Nanobody variants against a Mobiluncus methyltransferase

The starting design was a 118-residue nanobody that sat across helices and neighboring loops of its target, methylated-DNA--[protein]-cysteine S-methyltransferase from uncultured Mobiluncus sp. All structures and binding outcomes here were computed, not measured.

Target: MPQRREYWDSRPLSTPLGWMYLAASEQGLTRCVLDENPTKTHAPGDSLHTNSAHQAPELNGRIATECPIPGMPTAARNLCNLTRSQLEEYFAGTRRSFRIPLDLSGSEFRRRIWQTCAAISYGHTRTYSQLAVEAGSPGAARAVGQAMHSNPVVIIVPCHRVVAARGLGGYGPGIEIKQWLLDWERQHGR

Starting nanobody: EVQLLESGGGEVQPGGSLRLSCAASGFTLYFYRMHWYRQAPGKQREWVSTISVFGRTNYAESVKGRFTISRDNAKNTLYLQMSSLRAEDTAVYYCARGFGGRADPDVWGQGTLVTVKP

Predicted structure:
Amino acid sequence: MPQRREYWDSRPLSTPLGWMYLAASEQGLTRCVLDENPTKTHAPGDSLHTNSAHQAPELNGRIATECPIPGMPTAARNLCNLTRSQLEEYFAGTRRSFRIPLDLSGSEFRRRIWQTCAAISYGHTRTYSQLAVEAGSPGAARAVGQAMHSNPVVIIVPCHRVVAARGLGGYGPGIEIKQWLLDWERQHGR
Amino acid sequence: EVQLLESGGGEVQPGGSLRLSCAASGFTLYFYRMHWYRQAPGKQREWVSTISVFGRTNYAESVKGRFTISRDNAKNTLYLQMSSLRAEDTAVYYCARGFGGRADPDVWGQGTLVTVKP
Repeated sequence: MPQRREYWDSRPLSTPLGWMYLAASEQGLTRCVLDENPTKTHAPGDSLHTNSAHQAPELNGRIATECPIPGMPTAARNLCNLTRSQLEEYFAGTRRSFRIPLDLSGSEFRRRIWQTCAAISYGHTRTYSQLAVEAGSPGAARAVGQAMHSNPVVIIVPCHRVVAARGLGGYGPGIEIKQWLLDWERQHGR
Repeated sequence: EVQLLESGGGEVQPGGSLRLSCAASGFTLYFYRMHWYRQAPGKQREWVSTISVFGRTNYAESVKGRFTISRDNAKNTLYLQMSSLRAEDTAVYYCARGFGGRADPDVWGQGTLVTVKP
């Protein structure tokens, strides 16, 4: 498997759900994550990198503290800028789909599941079993759930739109965030 | 027509209590973090408290243990319960809406005056 270099954008994106962090390679976005463990609610106007609160996610065991990422290629910076702009539109209620090149690392099965998930329309859901069928793997609902848990680019690959037959199911960033995203999309959909 | 309207201010004796309310209209409170600020005469506006979308709270050190921020999403209303009030708490209190990003807060109320008598 070719080794790709990913670059974390040092600029957090502030959202109603907390801080989001992005990483990209020269080929595409590689990470879009929420701060799952902020130490406190931020004071208004605070920059995450100047706050004593959590500055970067620990999802991969790495924390990008306040330090800049020197040598970030122009292509990777542009991908992060594009992603930030589209996420701002999403949280403004004016964007319903994303147009961002992705460079996701994972098994062929996981990449196929993420691609199938990305096709779920704004404000709509699928069960894990339905997604398994649509991805060409009927009966693989449990493995689909594992792929959703490992989603590297939350919201953009909309794993929040994949639910259990009864109830929400799980969600890596937290079930309350999943509910918020579904409610947001319902309010701003047609 | 997004609006925030504070109420519940007034005069109170030291050691007393007040409950401020902030009625939101034109948007659904559930989706936003919310703040209280205050401005004493001749001073800069200062942050008092924040409640996140999911109910986590934070407070300025000067009010911690005496003030409680809360929200009622069904009533679309934010609250500040103030106890053990002191003369230095005299200020106009503002609620404010937070969405994140460069314009947080992005919506402000008109304020309600709290006077703690000497």

Numbering runs sequentially along each chain, not by an antibody scheme, and residues are the nanobody's unless marked as the target's. Tyr30 and Phe31 of CDR1, with Val53 and Phe54 of CDR2, gathered around the target's helical Trp180. In CDR3, Phe99 lay against target Pro16, Phe91 and Trp184, while the framework rested on target Pro44. Each candidate was built on, and compared with, the best design so far, called the parent.

The first candidate carried p.Thr28Pro, p.Arg33Gln and p.Gly101Glu, and was predicted to destabilize binding. In the parent, Thr28 grazed target Gln187, while Arg33 in CDR1 and the Gly101 backbone in CDR3 hydrogen-bonded to target Ser14. Those bonds may have suffered, but the candidate could not be placed reliably.

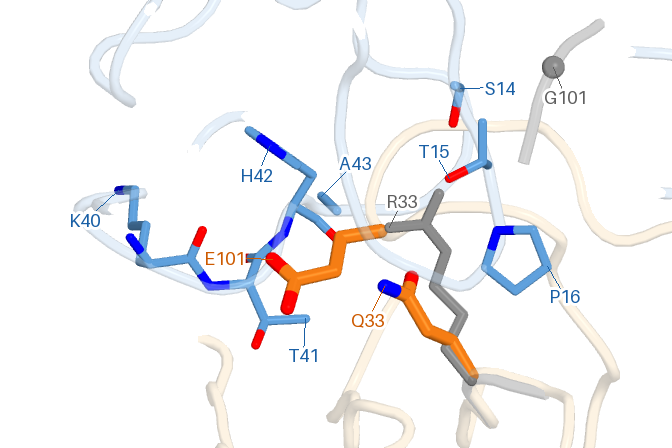
p.Gly101Glu and p.Arg33Gln, overlaid on the parent's pose near target Ser14, with old side chains gray, new ones orange and target residues blue. Each close-up shows one of several predicted models, with close polar atoms joined by dashes; the description keeps to bonds found in a majority of the models.

Against the same parent, p.Phe31Thr with p.Thr57Ile ranked far lower for predicted binding. Phe31 had contacted target Trp180, Asp183, Trp184 and Gln187, whereas Thr57 in CDR2 only brushed target Thr41. No dependable pose emerged; threonine was plausibly too small to cover the helix as the ring had.

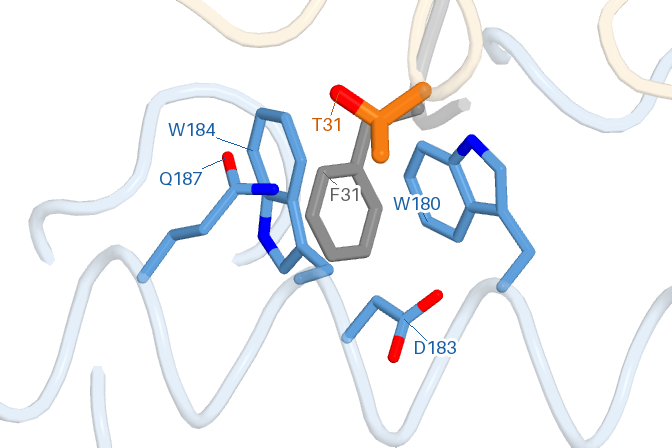
p.Phe31Thr beside target Trp180, Asp183, Trp184 and Gln187.

For p.Tyr30Ile, p.Phe54Leu and p.Phe99Leu, the computed call was strongly unfavorable. Three aromatic rings went at once, along with the Tyr30 hydroxyl. Tyr30 had hydrogen-bonded to target Asp183, and Phe54 had nestled against target Leu17, Glu176, Ile177 and Trp180. The new placement was uncertain, but hydrophobicity alone seemed insufficient.

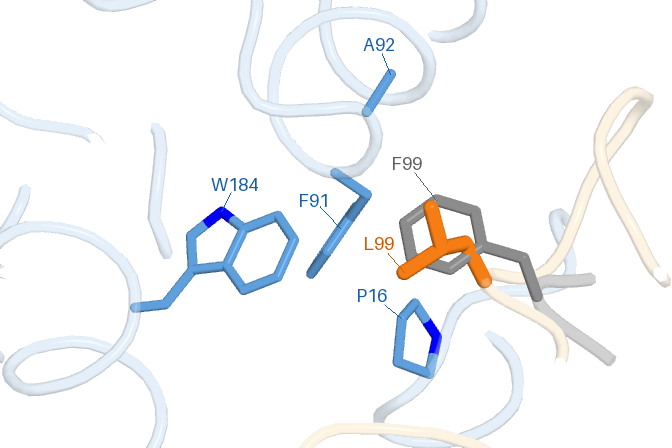
p.Phe99Leu near target Pro16, Phe91 and Trp184.

Together, p.Phe31Asn, p.His35Trp and p.Phe54Lys left the modelled hold much looser. Both phenylalanines on target Trp180 became polar, probably costing nonpolar burial, and His35, which had touched target Pro44, grew bulkier. The model settled on no convincing arrangement.

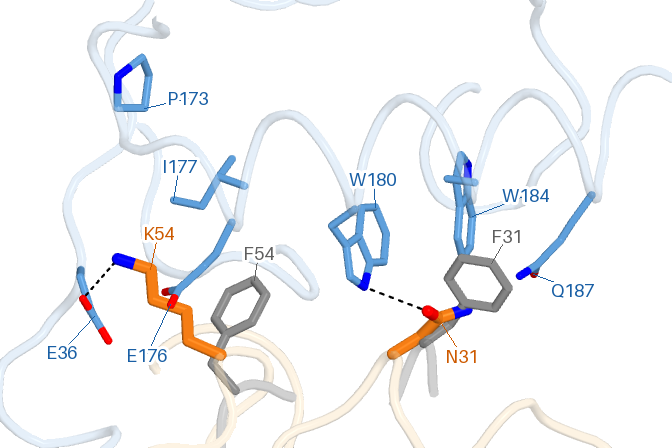
p.Phe31Asn and p.Phe54Lys near target Glu176, Trp180 and Trp184.

For p.Phe31Gln with p.Phe99Arg, the predicted verdict was strongly unfavorable. Two rings that had shared target Trp184 gave way to flexible polar chains. New contacts could not be assigned, and neither replacement could be blamed alone.

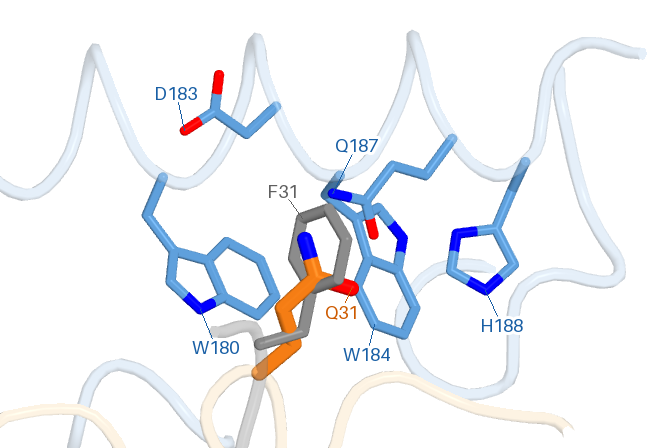
p.Phe31Gln beside target Trp180, Trp184 and Gln187.

With p.Ser52Asn, p.Asn58Ser and p.Ala103Arg, predicted affinity climbed, and this candidate became the parent. In CDR2, position 52 lost a faint contact with target Thr41, and position 58 lost its hydrogen bond to that residue's backbone. Arg103 in CDR3 reached target Pro44, where alanine had made no lasting contact. The nanobody shifted, giving up several contacts but pairing the backbones of Gly100 and target Thr15, so the gain may have come from reseating CDR3.

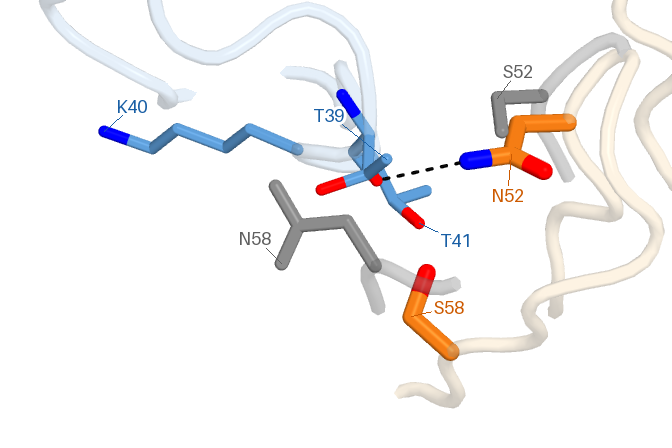
p.Asn58Ser and p.Ser52Asn beside target Thr39, Lys40 and Thr41.

The replacements p.Leu29Ile, p.Val53Pro and p.Phe99Glu were computed to stabilize binding and were kept. Position 29 stayed off the interface, and Pro53 touched target Trp180 more lightly than valine had. Phe99, by then against target Ser14 and Pro16, gave way to a glutamate that hydrogen-bonded to target Ser14 and leaned on target Thr15. A polar group plausibly suited this hydroxyl-bearing loop, though Tyr32, His35 and Asn52 also gained contacts.

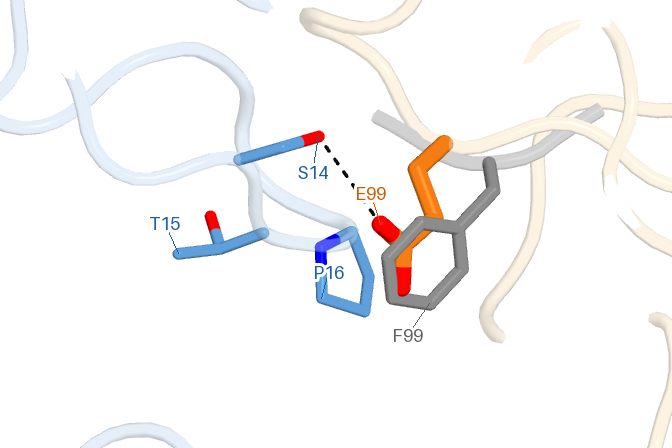
p.Phe99Glu beside target Ser14, Thr15 and Pro16.

Compared with this new parent, p.Phe31Tyr with p.Phe54Tyr ranked far lower for predicted binding. Both rings had lain on target Trp180, and each gained only a hydroxyl, yet no trustworthy pose remained. At least one site may have lacked room or a partner for that group.

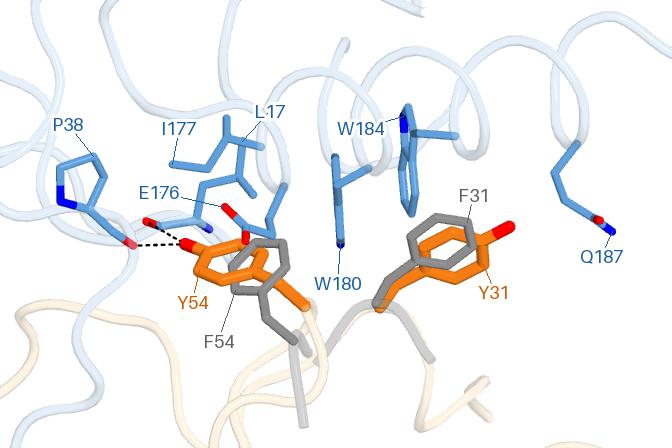
p.Phe54Tyr and p.Phe31Tyr near target Leu17, Trp180 and Trp184.

When p.Arg33Tyr and p.Gly101Val were evaluated, the computed call was favorable, and both were carried forward. Arg33 had come to merely skim target Glu36, Lys40 and His42; tyrosine instead rested on target Pro16. Val101 moved its backbone hydrogen bond from target Trp19 to Ser14 and pressed against target Gly18, Trp19 and His42. Added nonpolar packing apparently outweighed the hydrogen bonds lost by Asn52 and Glu99.

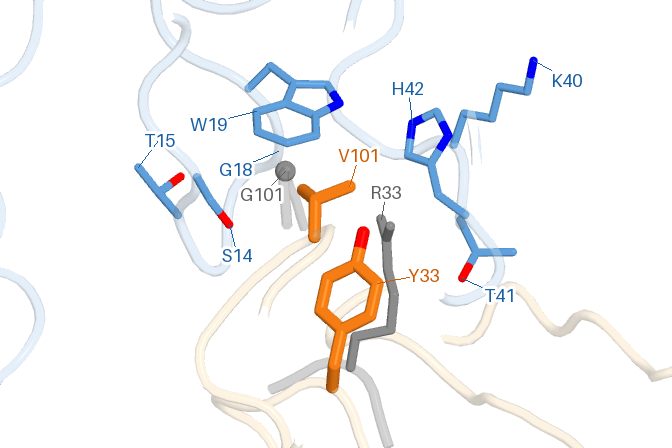
p.Gly101Val and p.Arg33Tyr near target Ser14, Trp19 and His42.

On its own, p.Val101Pro tightened the modelled hold and entered the parent. Proline kept valine's contacts with target Gly18 and Trp19, traded the bond to target Ser14 for packing, reached target Thr41 and formed a backbone hydrogen bond with target His42. Its ring may have stiffened CDR3 in a fitting shape, even as framework Trp47 left target Ala43 and Pro44.

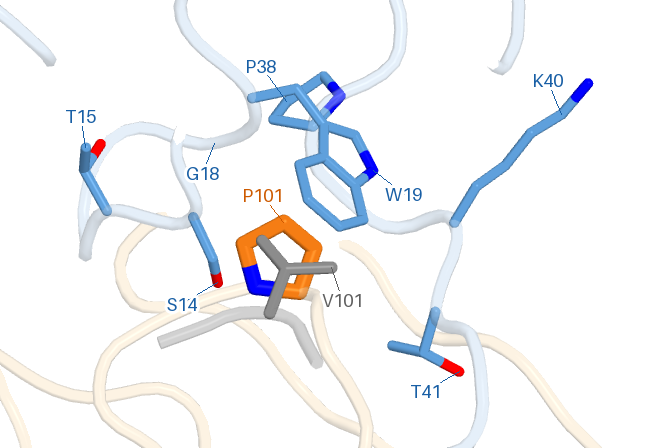
p.Val101Pro among target Ser14, Gly18, Trp19 and Thr41.

For p.Arg102Asn, the predicted verdict was about neutral, and the parent stayed. Asparagine still met target Trp19. As the pose shifted, the backbone bond to target Ser14 passed from position 102 to Pro101, suggesting that arginine's length and charge were dispensable.

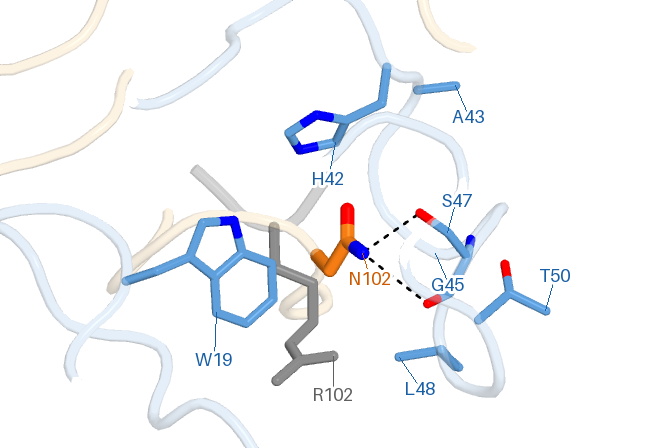
p.Arg102Asn near target Trp19 and His42.

Where p.Tyr32His, p.Tyr33Glu and p.Gly100Tyr were made, expected affinity fell sharply. Position 32 let go of target Trp184, and position 33 lost target Pro16 and a hydrogen bond to the target's Pro38 backbone. Tyr100 covered target Thr15 and Pro16, which glycine had only grazed, but the pose moved and Phe31 and Arg102 lost backbone bonds. The new ring apparently could not offset these losses.

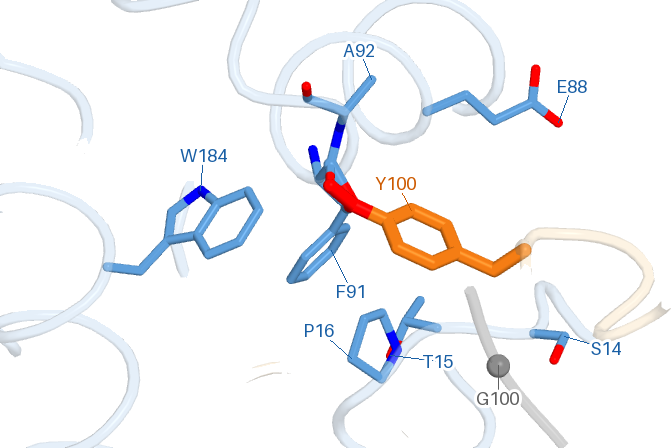
p.Gly100Tyr near target Thr15 and Pro16, with the parent overlaid on the new pose.

The pair p.Tyr32Val and p.Pro53Met was predicted to destabilize binding severely. Tyr32 had contacted target Trp184, and Pro53 target Trp180. With no reliable structure, lost aromatic surface and crowding by methionine were only possible explanations.

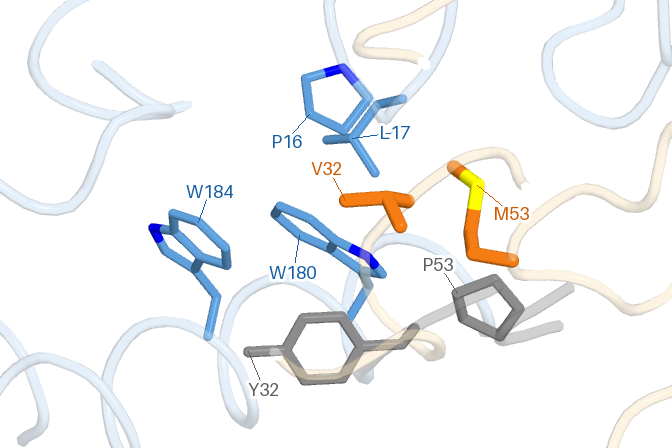
p.Pro53Met and p.Tyr32Val near target Trp180 and Trp184.

The candidate with p.Thr57Ile, p.Glu99Arg and p.Arg103Leu ranked higher than the parent for predicted binding and succeeded it. Position 57 gained a faint contact with target Thr41. Glu99 had been only brushing target Ser14 to Pro16, whereas the longer arginine donated a hydrogen bond to the backbone of target Phe91. Leu103 settled on target Pro44, giving up arginine's hydrogen bonds to target Thr41 and His42 and its salt bridge with target Asp46. The contacts alone did not explain why this trade paid.

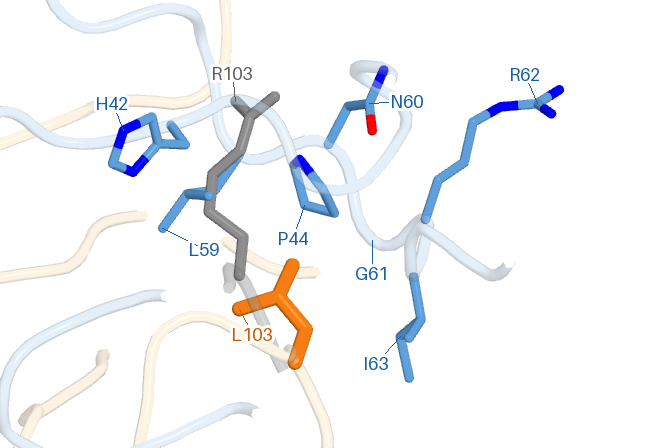
p.Arg103Leu near target His42 and Pro44.

For p.Pro53Gly, p.Ile57Tyr and p.Pro101Leu, the computed call was strongly unfavorable. Ile57 had scarcely reached the target, but Pro53 had sat on target Trp180, and Pro101 on target Ser14, Gly18 and Trp19. Removing both prolines may have slackened their loops, although the pose was too uncertain to tell.

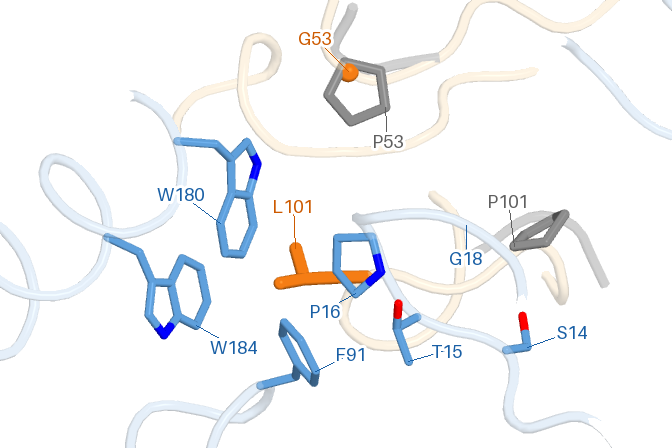
p.Pro101Leu and p.Pro53Gly, overlaid on the parent's pose near target Ser14, Gly18 and Trp180.

The best design was the fourteenth candidate, predicted to bind far better than the start through a confidently modelled interface. It carried p.Leu29Ile, p.Arg33Tyr, p.Ser52Asn, p.Val53Pro, p.Thr57Ile, p.Asn58Ser, p.Phe99Arg, p.Gly101Pro and p.Ala103Leu.

Final nanobody: EVQLLESGGGEVQPGGSLRLSCAASGFTIYFYYMHWYRQAPGKQREWVSTINPFGRISYAESVKGRFTISRDNAKNTLYLQMSSLRAEDTAVYYCARGRGPRLDPDVWGQGTLVTVKP

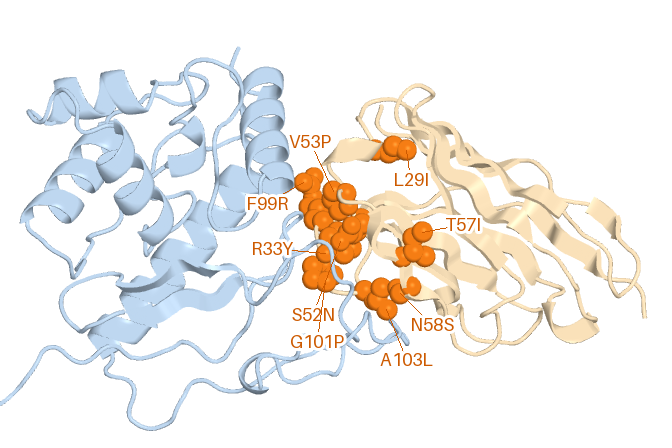
The final complex, with the target pale blue, the nanobody pale orange and side chains that differ from the start as orange spheres.

The predictions favored an aromatic grip on the target helix bearing Trp180 and Trp184: phenylalanine at 31 and 54, supported by Tyr30 and Pro53. On the target loop from Ser14 to Trp19, they favored Tyr33 and proline at 101, the only gain isolated by a single replacement. Arg99 reaching the target's Phe91 backbone and Leu103 on target Pro44 completed the interface, while position 102 accepted arginine or asparagine. The changes to avoid, all tested only in combination, were smaller or more polar side chains at 31 and 54, even tyrosine, and removal of the CDR1 tyrosines or the prolines at 53 and 101.